# Redesigning a minibinder against a Planctomycetota peptidase C-terminal domain protein

The target is a peptidase C-terminal archaeal/bacterial domain-containing protein from Planctomycetota, possibly just one domain of it.

Target sequence: MRDMKTIGAVAFALMLAGTAQAGAFSEAESNNTLGTANSLGLFDVPGGSVIIDGAIGDNDVDWFEFTLADEASLSVFAAFSSGGSGDGVMQLVASGGDVIGFDDDSGIGLMPALQVESLSAGTYYIGLSGFGDVDSSSVDSDDLADGIGHTESFNYKLSVGFTIVPAPGATALLGLGGLVATRRRR

Starting binder: QIKLELLDSDLLDIDKDKGYVDYIFFFRDEDGNLVVFIFRFDKDGKATIQEVFVNAKLVYDKNKPLQ

Folding the sequences together gives this model.
């Protein structure tokens, strides 16, 4: 029993010994609006993730666009980076401009994180801004972050993870979480 | 035997007064989950997990047991 914590720590430490500088997506200014959002492209594989390196400065908001080829779960996690600190806010926006997700501080420290179990196929936007730009309110608000009203400044890593779910109209195919069984490791 | 693919890592914080360094590690597991660890190294080089997020949801916090 006691050795379970020690074994876990040793295994994790071995993974930490190999720090990777994976090719992160780098934000490109100006991306302060949905129309100027940086495109992350089409998400058409069974599951994946993109990690974005960026920075929030005065009057800054960073918008990213992505397209889901099929219904998917989505996980978005923002962390301040490079030994700094930050207080961010995050919006998830549908292609029509409706805010369908908002978070202030569910991540590390005061940084946001969002998880959505199911999003239909389509184009979406993630916005990362500083605390003070938009207030926490209803997720059906159309008040988009524009950078105005915050004084936050920080470097960040923003991760966008997704997992495509089975085709619509297949309750048995949703129960095809049994696709997991067909991927048995012997 | 959980296998994690390291996607990225970064320095998160340095606390010179308390003598520790925090790092963030982004992993993808065999099922496609995004797994994020916040790891602290103390003055003696001992590493401890501070927080773990799975698919952007907090699942472990050393200082705040989840209810």
């Amino acid at each position: 029993m006691r050795d379970m914590k020690t074994i876990g720590a040793v295994a994790f430490a071995l993974m930490l010994a190999g720090t990777a500088q994976a090719g992160a997506f780098s934000e490109a200014e100006s991306n302060n609006t949905l129309g100027t959002a940086n495109s992350l492209g089409l998400f058409d594989v069974p599951g994946g993730s993109v990690i974005i390196d960026g920075a929030i400065g005065d009057n800054d908001v960073d918008w990213f666009e992505f397209t889901l080829a099929d219904e998917a779960s989505l996980s978005v996690f923002a962390a301040f980076s490079s030994g700094g600190s930050g207080d961010g806010v995050m919006q998830l926006v549908a292609s029509g401009g409706d805010v369908i997700g908002f978070d202030d501080d569910s991540g590390i420290g005061l940084m946001p994180a969002l998880q959505v179990e199911s999003l239909s196929a389509g184009t979406y936007y993630i916005g990362l801004s500083g605390f003070g730009d938009v207030d926490s309110s209803s997720v059906d608000s159309d008040d988009l972050a524009d950078g105005i009203g915050h004084t936050e400044s920080f470097n960040y890593k923003l991760s966008v993870g997704f997992t495509i779910v089975p085709a619509p109209g297949a309750t048995a195919l949703l129960g095809l979480g049994g696709l997991v069984a067909t991927r048995r490791r012997r | 035997q959980i296998k994690l693919e390291l996607l990225d890592s970064d320095l998160l914080d340095i606390d010179k007064d308390k003598g520790y360094v925090d790092y963030i590690f982004f992993f993808r597991d065999e099922d496609g989950n995004l797994v994020v660890f916040i790891f602290r190294f103390d003055k003696d080089g001992k590493a401890t997990i501070q927080e773990v997020f799975v698919n952007a949801k907090l699942v472990y916090d050393k200082n705040k047991p989840l209810q």

Every structure and binding outcome here comes from computation, and nothing has been measured.

## Round 1: L11F+E30A

My guess from the predictions is that L11F+E30A leaves binding about unchanged. Binder residue 11, on the first strand, hydrogen-bonds backbone to backbone with target S82 and G83, which either side chain allows. Phenylalanine adds some packing on S82 without apparent benefit, and loop position 30 has no lasting target contact either way. The starting design remains the current lead.

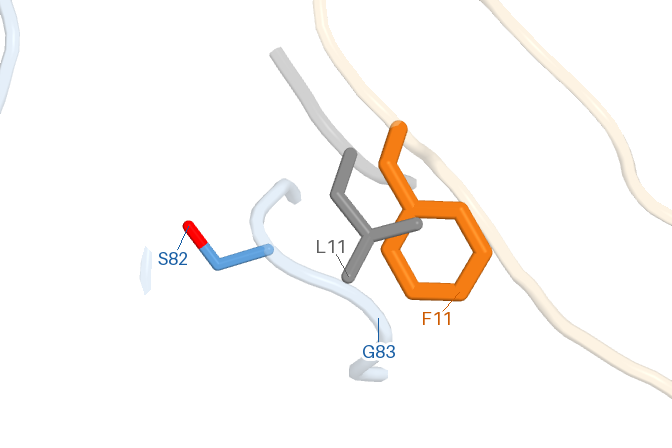
L11F beside target S82 and G83, with the old side chain gray, the new one orange and target residues blue. Each close-up shows one of several predicted models, with close polar atoms joined by dashes; the text counts only contacts that most of the models share.

## Round 2: G32Y+I38V

Against the target, the G32Y+I38V variant is predicted to perform better than the current lead. On the binder's third strand, G32 only grazes target T163, whereas tyrosine lies against P46 and G47. Proline and glycine offer good surfaces for an aromatic ring, so this plausibly helps. V38 keeps isoleucine's contact with target I108, and binder F25 gains one with target A13. Both changes carry forward.

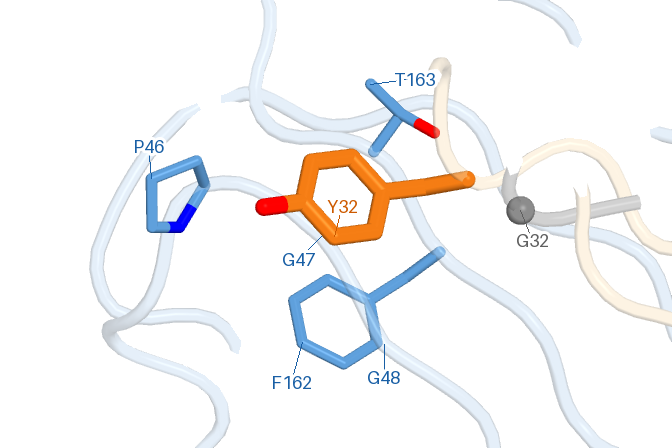
G32Y with target P46, G47, G48, F162 and T163.

## Round 3: D10E+A56G

With D10E+A56G, predicted affinity falls sharply. Binder E10 still contacts target K157 and hydrogen-bonds to the S82 backbone, and adds packing on S81, but neighboring L11 loses its backbone bond to target G83. In the binder's loop, G56 trades alanine's packing on target S75 for a backbone bond to Q115, while binder N55 loses its bond to S75. Either a disturbed first strand or a more flexible loop could be responsible. I keep the current lead.

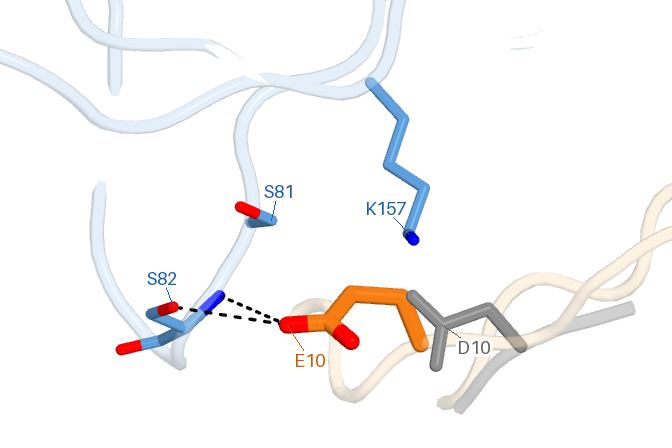
D10E with target S81, S82 and K157.

## Round 4: V21T+E51P

If this binder gets V21T+E51P, it is expected to bind less strongly. Position 21, on strand two, has no persistent target contact before or after. E51, on strand four, brushes target G107 and I108, and proline loses even that. Proline lacks a backbone NH and may distort the strand. The binder shifts, losing its L7 contact with target I51 and rearranging around target F77. Neither change stays.

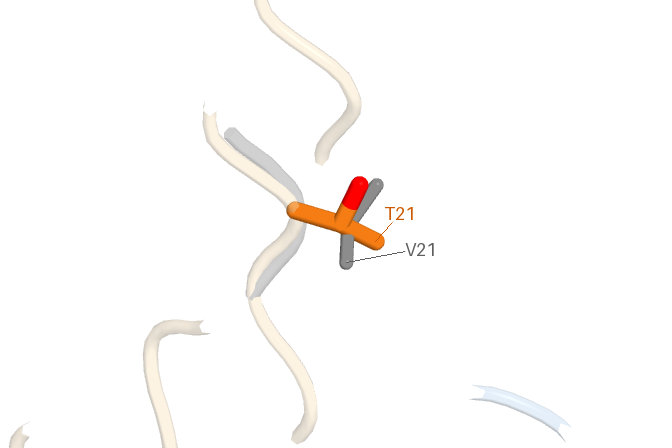
V21T, with the old binder laid onto the new pose and no target residue near enough to draw.

## Round 5: N55Y+A56M

The predicted interface with N55Y+A56M is likely far worse than the current lead's. Binder N55 normally makes a backbone hydrogen bond to target S75, and A56 rests against that same serine. The variant cannot be placed reliably on the target, so there are no new contacts to read. I suspect two bulky side chains crowd this close-fitting loop. The pair is dropped.

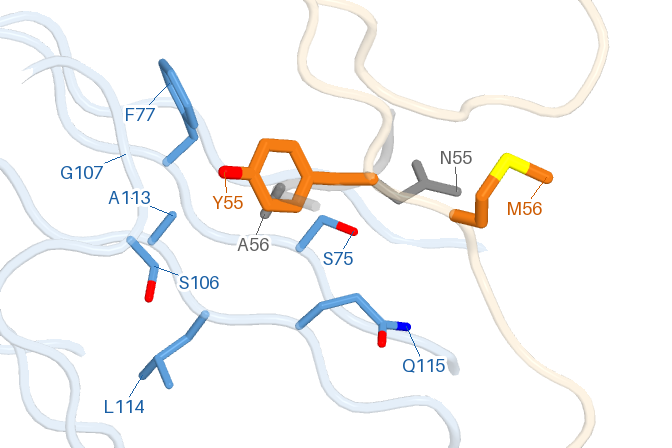
N55Y+A56M laid onto the earlier design's pose, with target S75, F77, A113 and Q115 among the residues drawn.

## Round 6: L6N+Y23F

My guess from the predictions is that L6N+Y23F weakens binding severely. In the current lead, binder L6 on strand one packs against target L16 and A20, and Y23 on strand two meets A13, all on or just past the target's helical stretch. Polar N6 only skims target G48 and S49, and F23 has no consistent contact. The binder shifts and its D8 loses packing on target K157. Losing a hydrophobic foothold may explain this, though the missing tyrosine hydroxyl could also matter. The current lead stands.

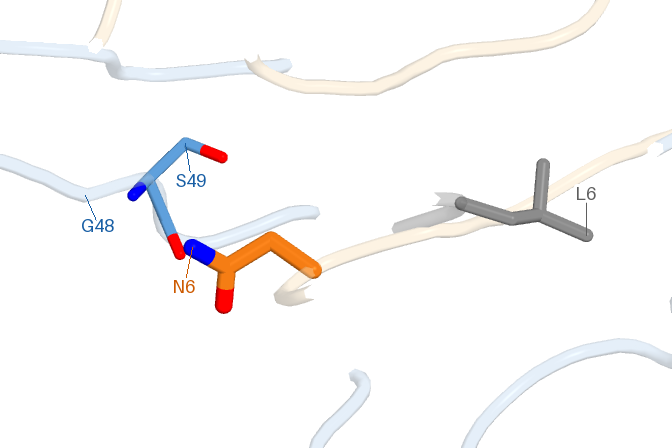
L6N near target G48 and S49, with the old binder laid onto the new pose.

## Round 7: D8P+D10I

Against the target, the D8P+D10I variant is predicted to perform far worse than the current lead. Binder D8 forms a salt bridge with target K157 and packs on I51, while D10 touches K157 and hydrogen-bonds to the S82 backbone. Both replacement side chains are nonpolar, and proline may also disrupt the strand. The binder adopts a different pose, with P8 and I10 making only glancing contacts. Both aspartates stay for now.

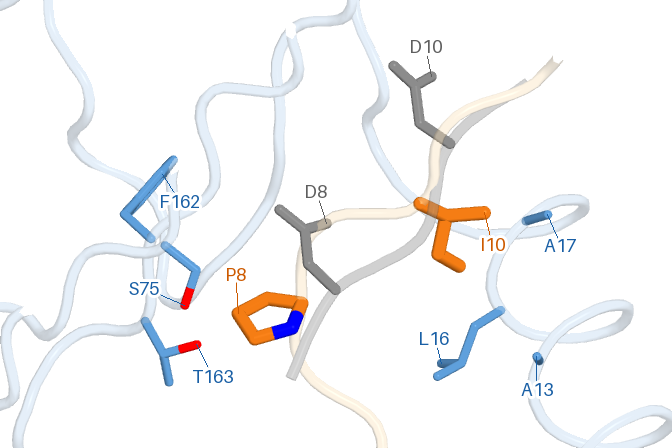
D8P+D10I with the old binder laid onto the new pose, showing target A13, L16, A17, S75, F162 and T163.

## Round 8: Y32M+N55Q

With Y32M+N55Q, predicted affinity falls. Binder M32 reaches target G47 but loses P46, perhaps because a flexible chain covers that patch less well than a flat ring. Binder Q55 preserves the backbone bond to target S75, while F26 loses contact with target F77. Neither change is kept.

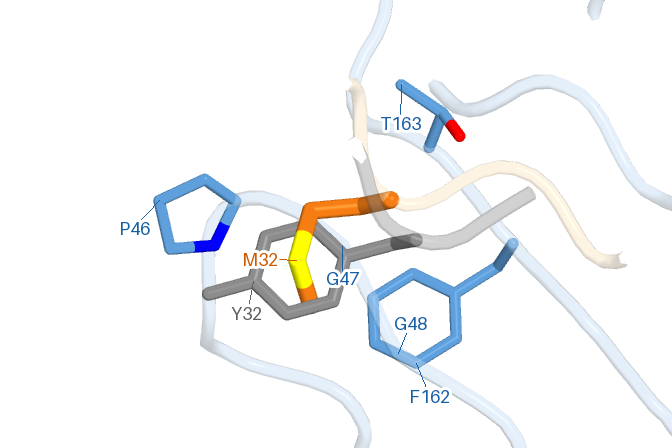
Y32M with target P46, G47, G48, F162 and T163.

## Round 9: F25H+F26Q

If this binder gets F25H+F26Q, it is expected to bind much less strongly. These second-strand phenylalanines serve different patches: F25 meets target A13 and L16, and F26 spans target I51, F77, K157 and S159. With both made polar, no dependable binding pose emerges, probably because so much hydrophobic packing disappears together. The current lead is unchanged.

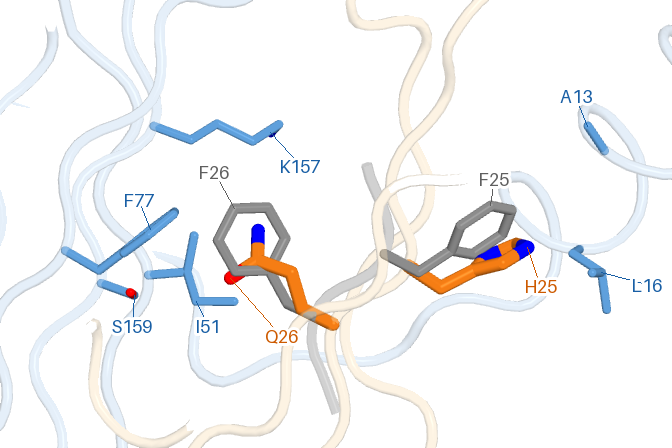
F25H+F26Q laid onto the earlier design's pose, with target A13, L16, I51, F77, K157 and S159.

## Round 10: R28D+K64R

The predicted interface with R28D+K64R is likely better than the current lead's. On the binder's second strand, R28 hydrogen-bonds to target S49. Aspartate bonds to both that serine's side chain and its backbone, suggesting that a short acceptor fits well here. Binder Y32 also gains a backbone bond to target T163. Loop position 64 makes no sustained contact as either residue, so D28 is the likelier contributor. Both changes carry forward.

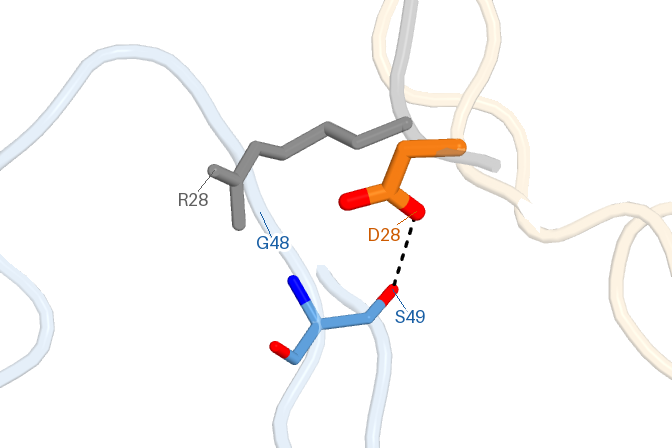
R28D with target G48 and S49.

## Round 11: D31Y+F53Y

My guess from the predictions is that D31Y+F53Y leaves binding about where it is. Binder loop residue 31 only brushes target T163 in either form. On strand four, binder Y53 retains phenylalanine's packing on target F77, G107 and I108 and adds hydrogen bonds to the backbone of the latter two. These may merely repay the cost of taking the hydroxyl out of water. I keep the current lead.

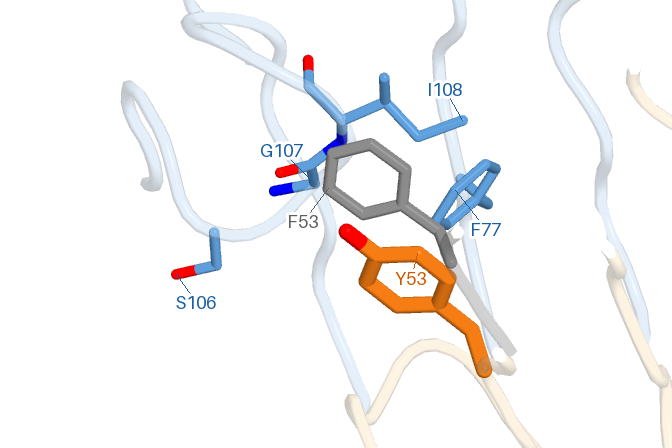
F53Y with target F77, S106, G107 and I108.

## Round 12: D28Q+Y32G

Against the target, the D28Q+Y32G variant is predicted to perform worse than the current lead. Binder Q28, longer and neutral, loses aspartate's hydrogen bonds to target S49. Binder G32 gives up the packing on target P46 and G47 and the backbone bond to T163. The pose shifts, and new contacts with target A9 and A17 apparently fail to compensate. D28 and Y32 stay.

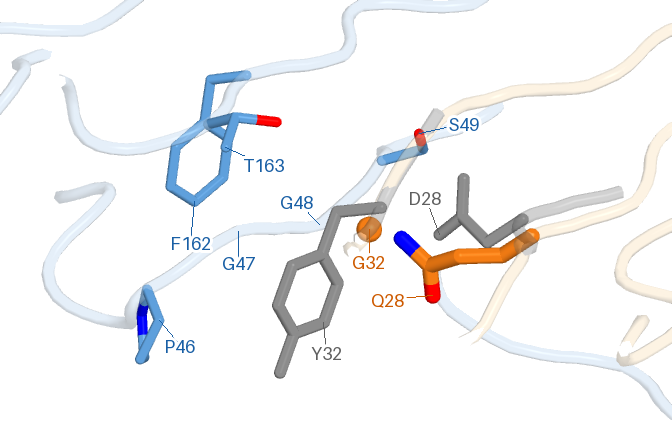
D28Q+Y32G with target P46, G47, G48, S49, F162 and T163.

## Round 13: D13E+Y32F

With D13E+Y32F, predicted affinity stays about the same. Binder F32 reproduces tyrosine's packing on target P46 and G47 and its backbone bond to T163, suggesting that the ring matters and the hydroxyl is dispensable. First-strand residue 13 just grazes target G83 with either acid. The current lead stands.

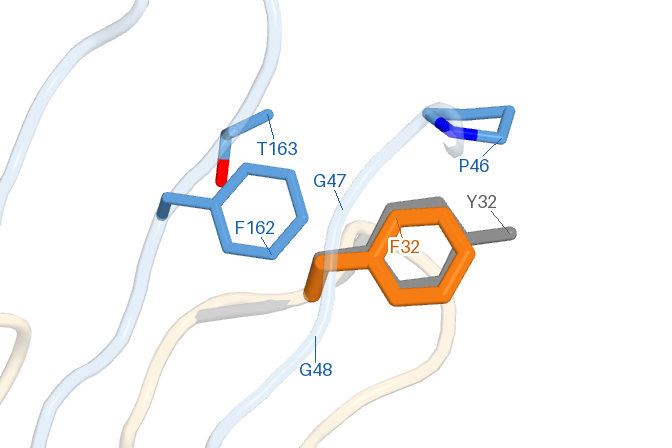
Y32F with target P46, G47, G48, F162 and T163.

## Round 14: D10T+F53W

If this binder gets D10T+F53W, it is expected to bind more strongly. Binder T10 keeps the hydrogen bond to the target S82 backbone and the K157 contact, and adds S81, so this position does not seem to need a charge. Binder W53 extends phenylalanine's footprint on target F77, G107 and I108 to include S106.

Elsewhere, binder D8 is no longer close to the like-charged target D53, and binder A56 reaches target F77, although contacts with target F80 and S159 are lost. Broader aromatic coverage and less repulsion could both contribute. Both changes carry forward.

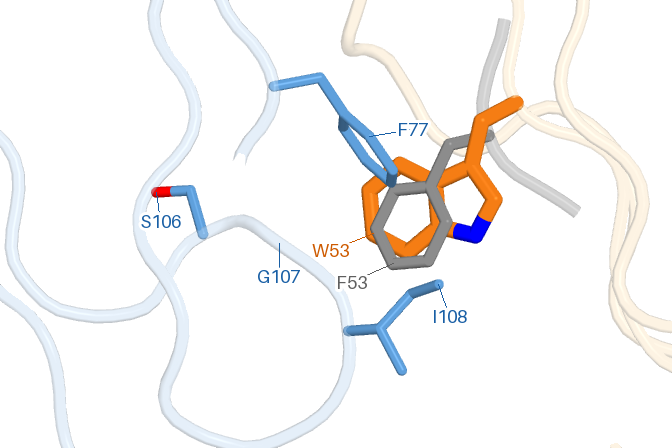
F53W with target F77, S106, G107 and I108.

## Round 15: F26L+Y32L

The predicted interface with F26L+Y32L is likely worse than the current lead's. Binder F26 packs on target I51 and K157, whereas leucine only skims I51 and S159. Binder L32 keeps target G47 but loses P46 and the T163 bond, and nearby D28 loses its bonds to target S49. Hydrophobicity alone seems insufficient without the rings' reach and shape. Both aromatics stay.

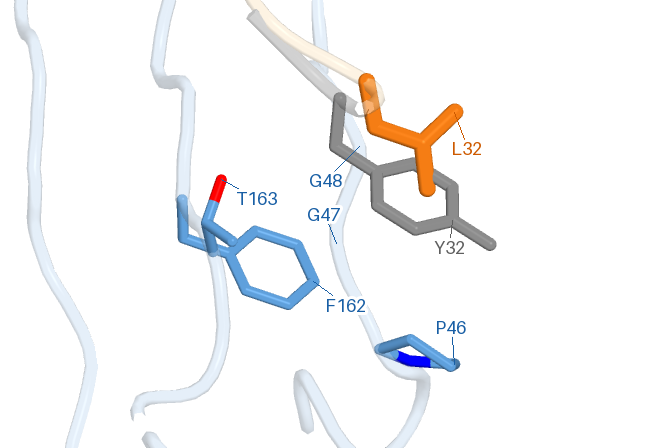
Y32L with target P46, G47, G48, F162 and T163.

## Round 16: I14A+L34H

My guess from the predictions is that I14A+L34H makes little difference to binding. First-strand position 14 stays out of regular contact. On strand three, binder L34 packs on target S159, while histidine packs on G161 and F162 and hydrogen-bonds to S49, T163 and the F162 backbone. However, binder N55 loses its bond to target S75 and A56 loses target F77, so gains and losses may cancel. Neither change is kept.

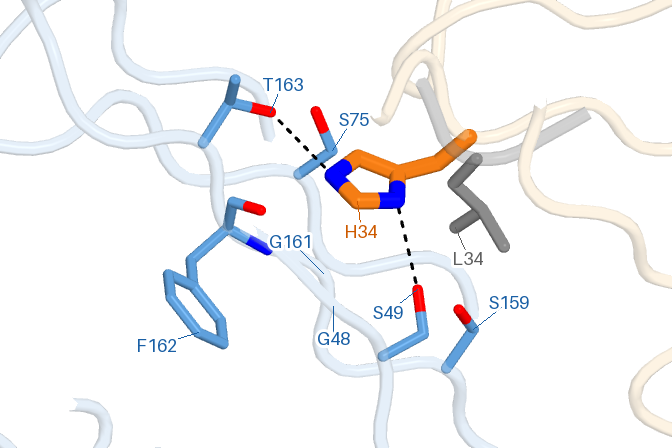
L34H with target S49, S159, G161, F162 and T163 among the residues drawn.

## The final design

The overall best is the round 14 design, D10T+R28D+G32Y+I38V+F53W+K64R. It is predicted to bind far better than the starting binder, with a confidently modelled interface.

Final sequence: QIKLELLDSTLLDIDKDKGYVDYIFFFDDEDYNLVVFVFRFDKDGKATIQEVWVNAKLVYDKNRPLQ

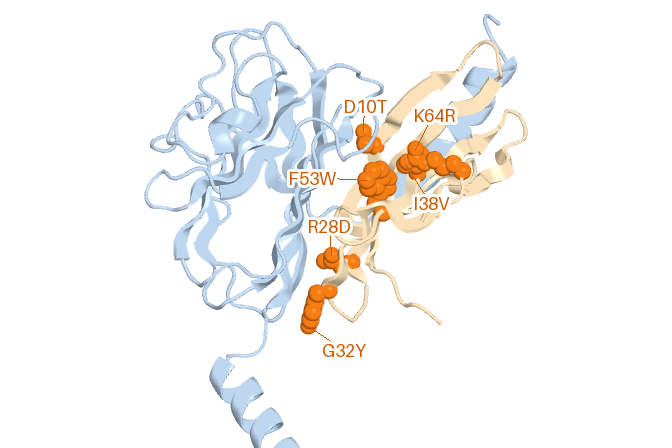
The whole final complex, with the target pale blue, the binder pale orange and side chains that differ from the start as orange spheres.

## What this target wants from a binder

Because every round changes two residues, these preferences are inferences. The predictions favor aromatic rings at three binder positions: F26 against target I51 and K157, tyrosine or phenylalanine at 32 over target P46 and G47, and tryptophan at 53 across target F77 and S106 to I108. They also favor keeping binder F25 hydrophobic against target L16.

Around that packing, the favored polar contacts use short side chains: binder D8 for target K157, T10 for the target S82 backbone and D28 for target S49. Binder residue 11 contributes backbone bonds to target S82 and G83 and tolerates leucine or phenylalanine, while the N55 and A56 loop looks best left intact against target S75.

The predictions argue against prolines at binder strand positions 8 and 51, polar replacements at 6, 25 and 26, nonaromatic residues at 32, and either glycine at 56 or added bulk in that loop. Extra hydrogen bonds alone do not guarantee a predicted gain, as the Y53 and H34 variants show.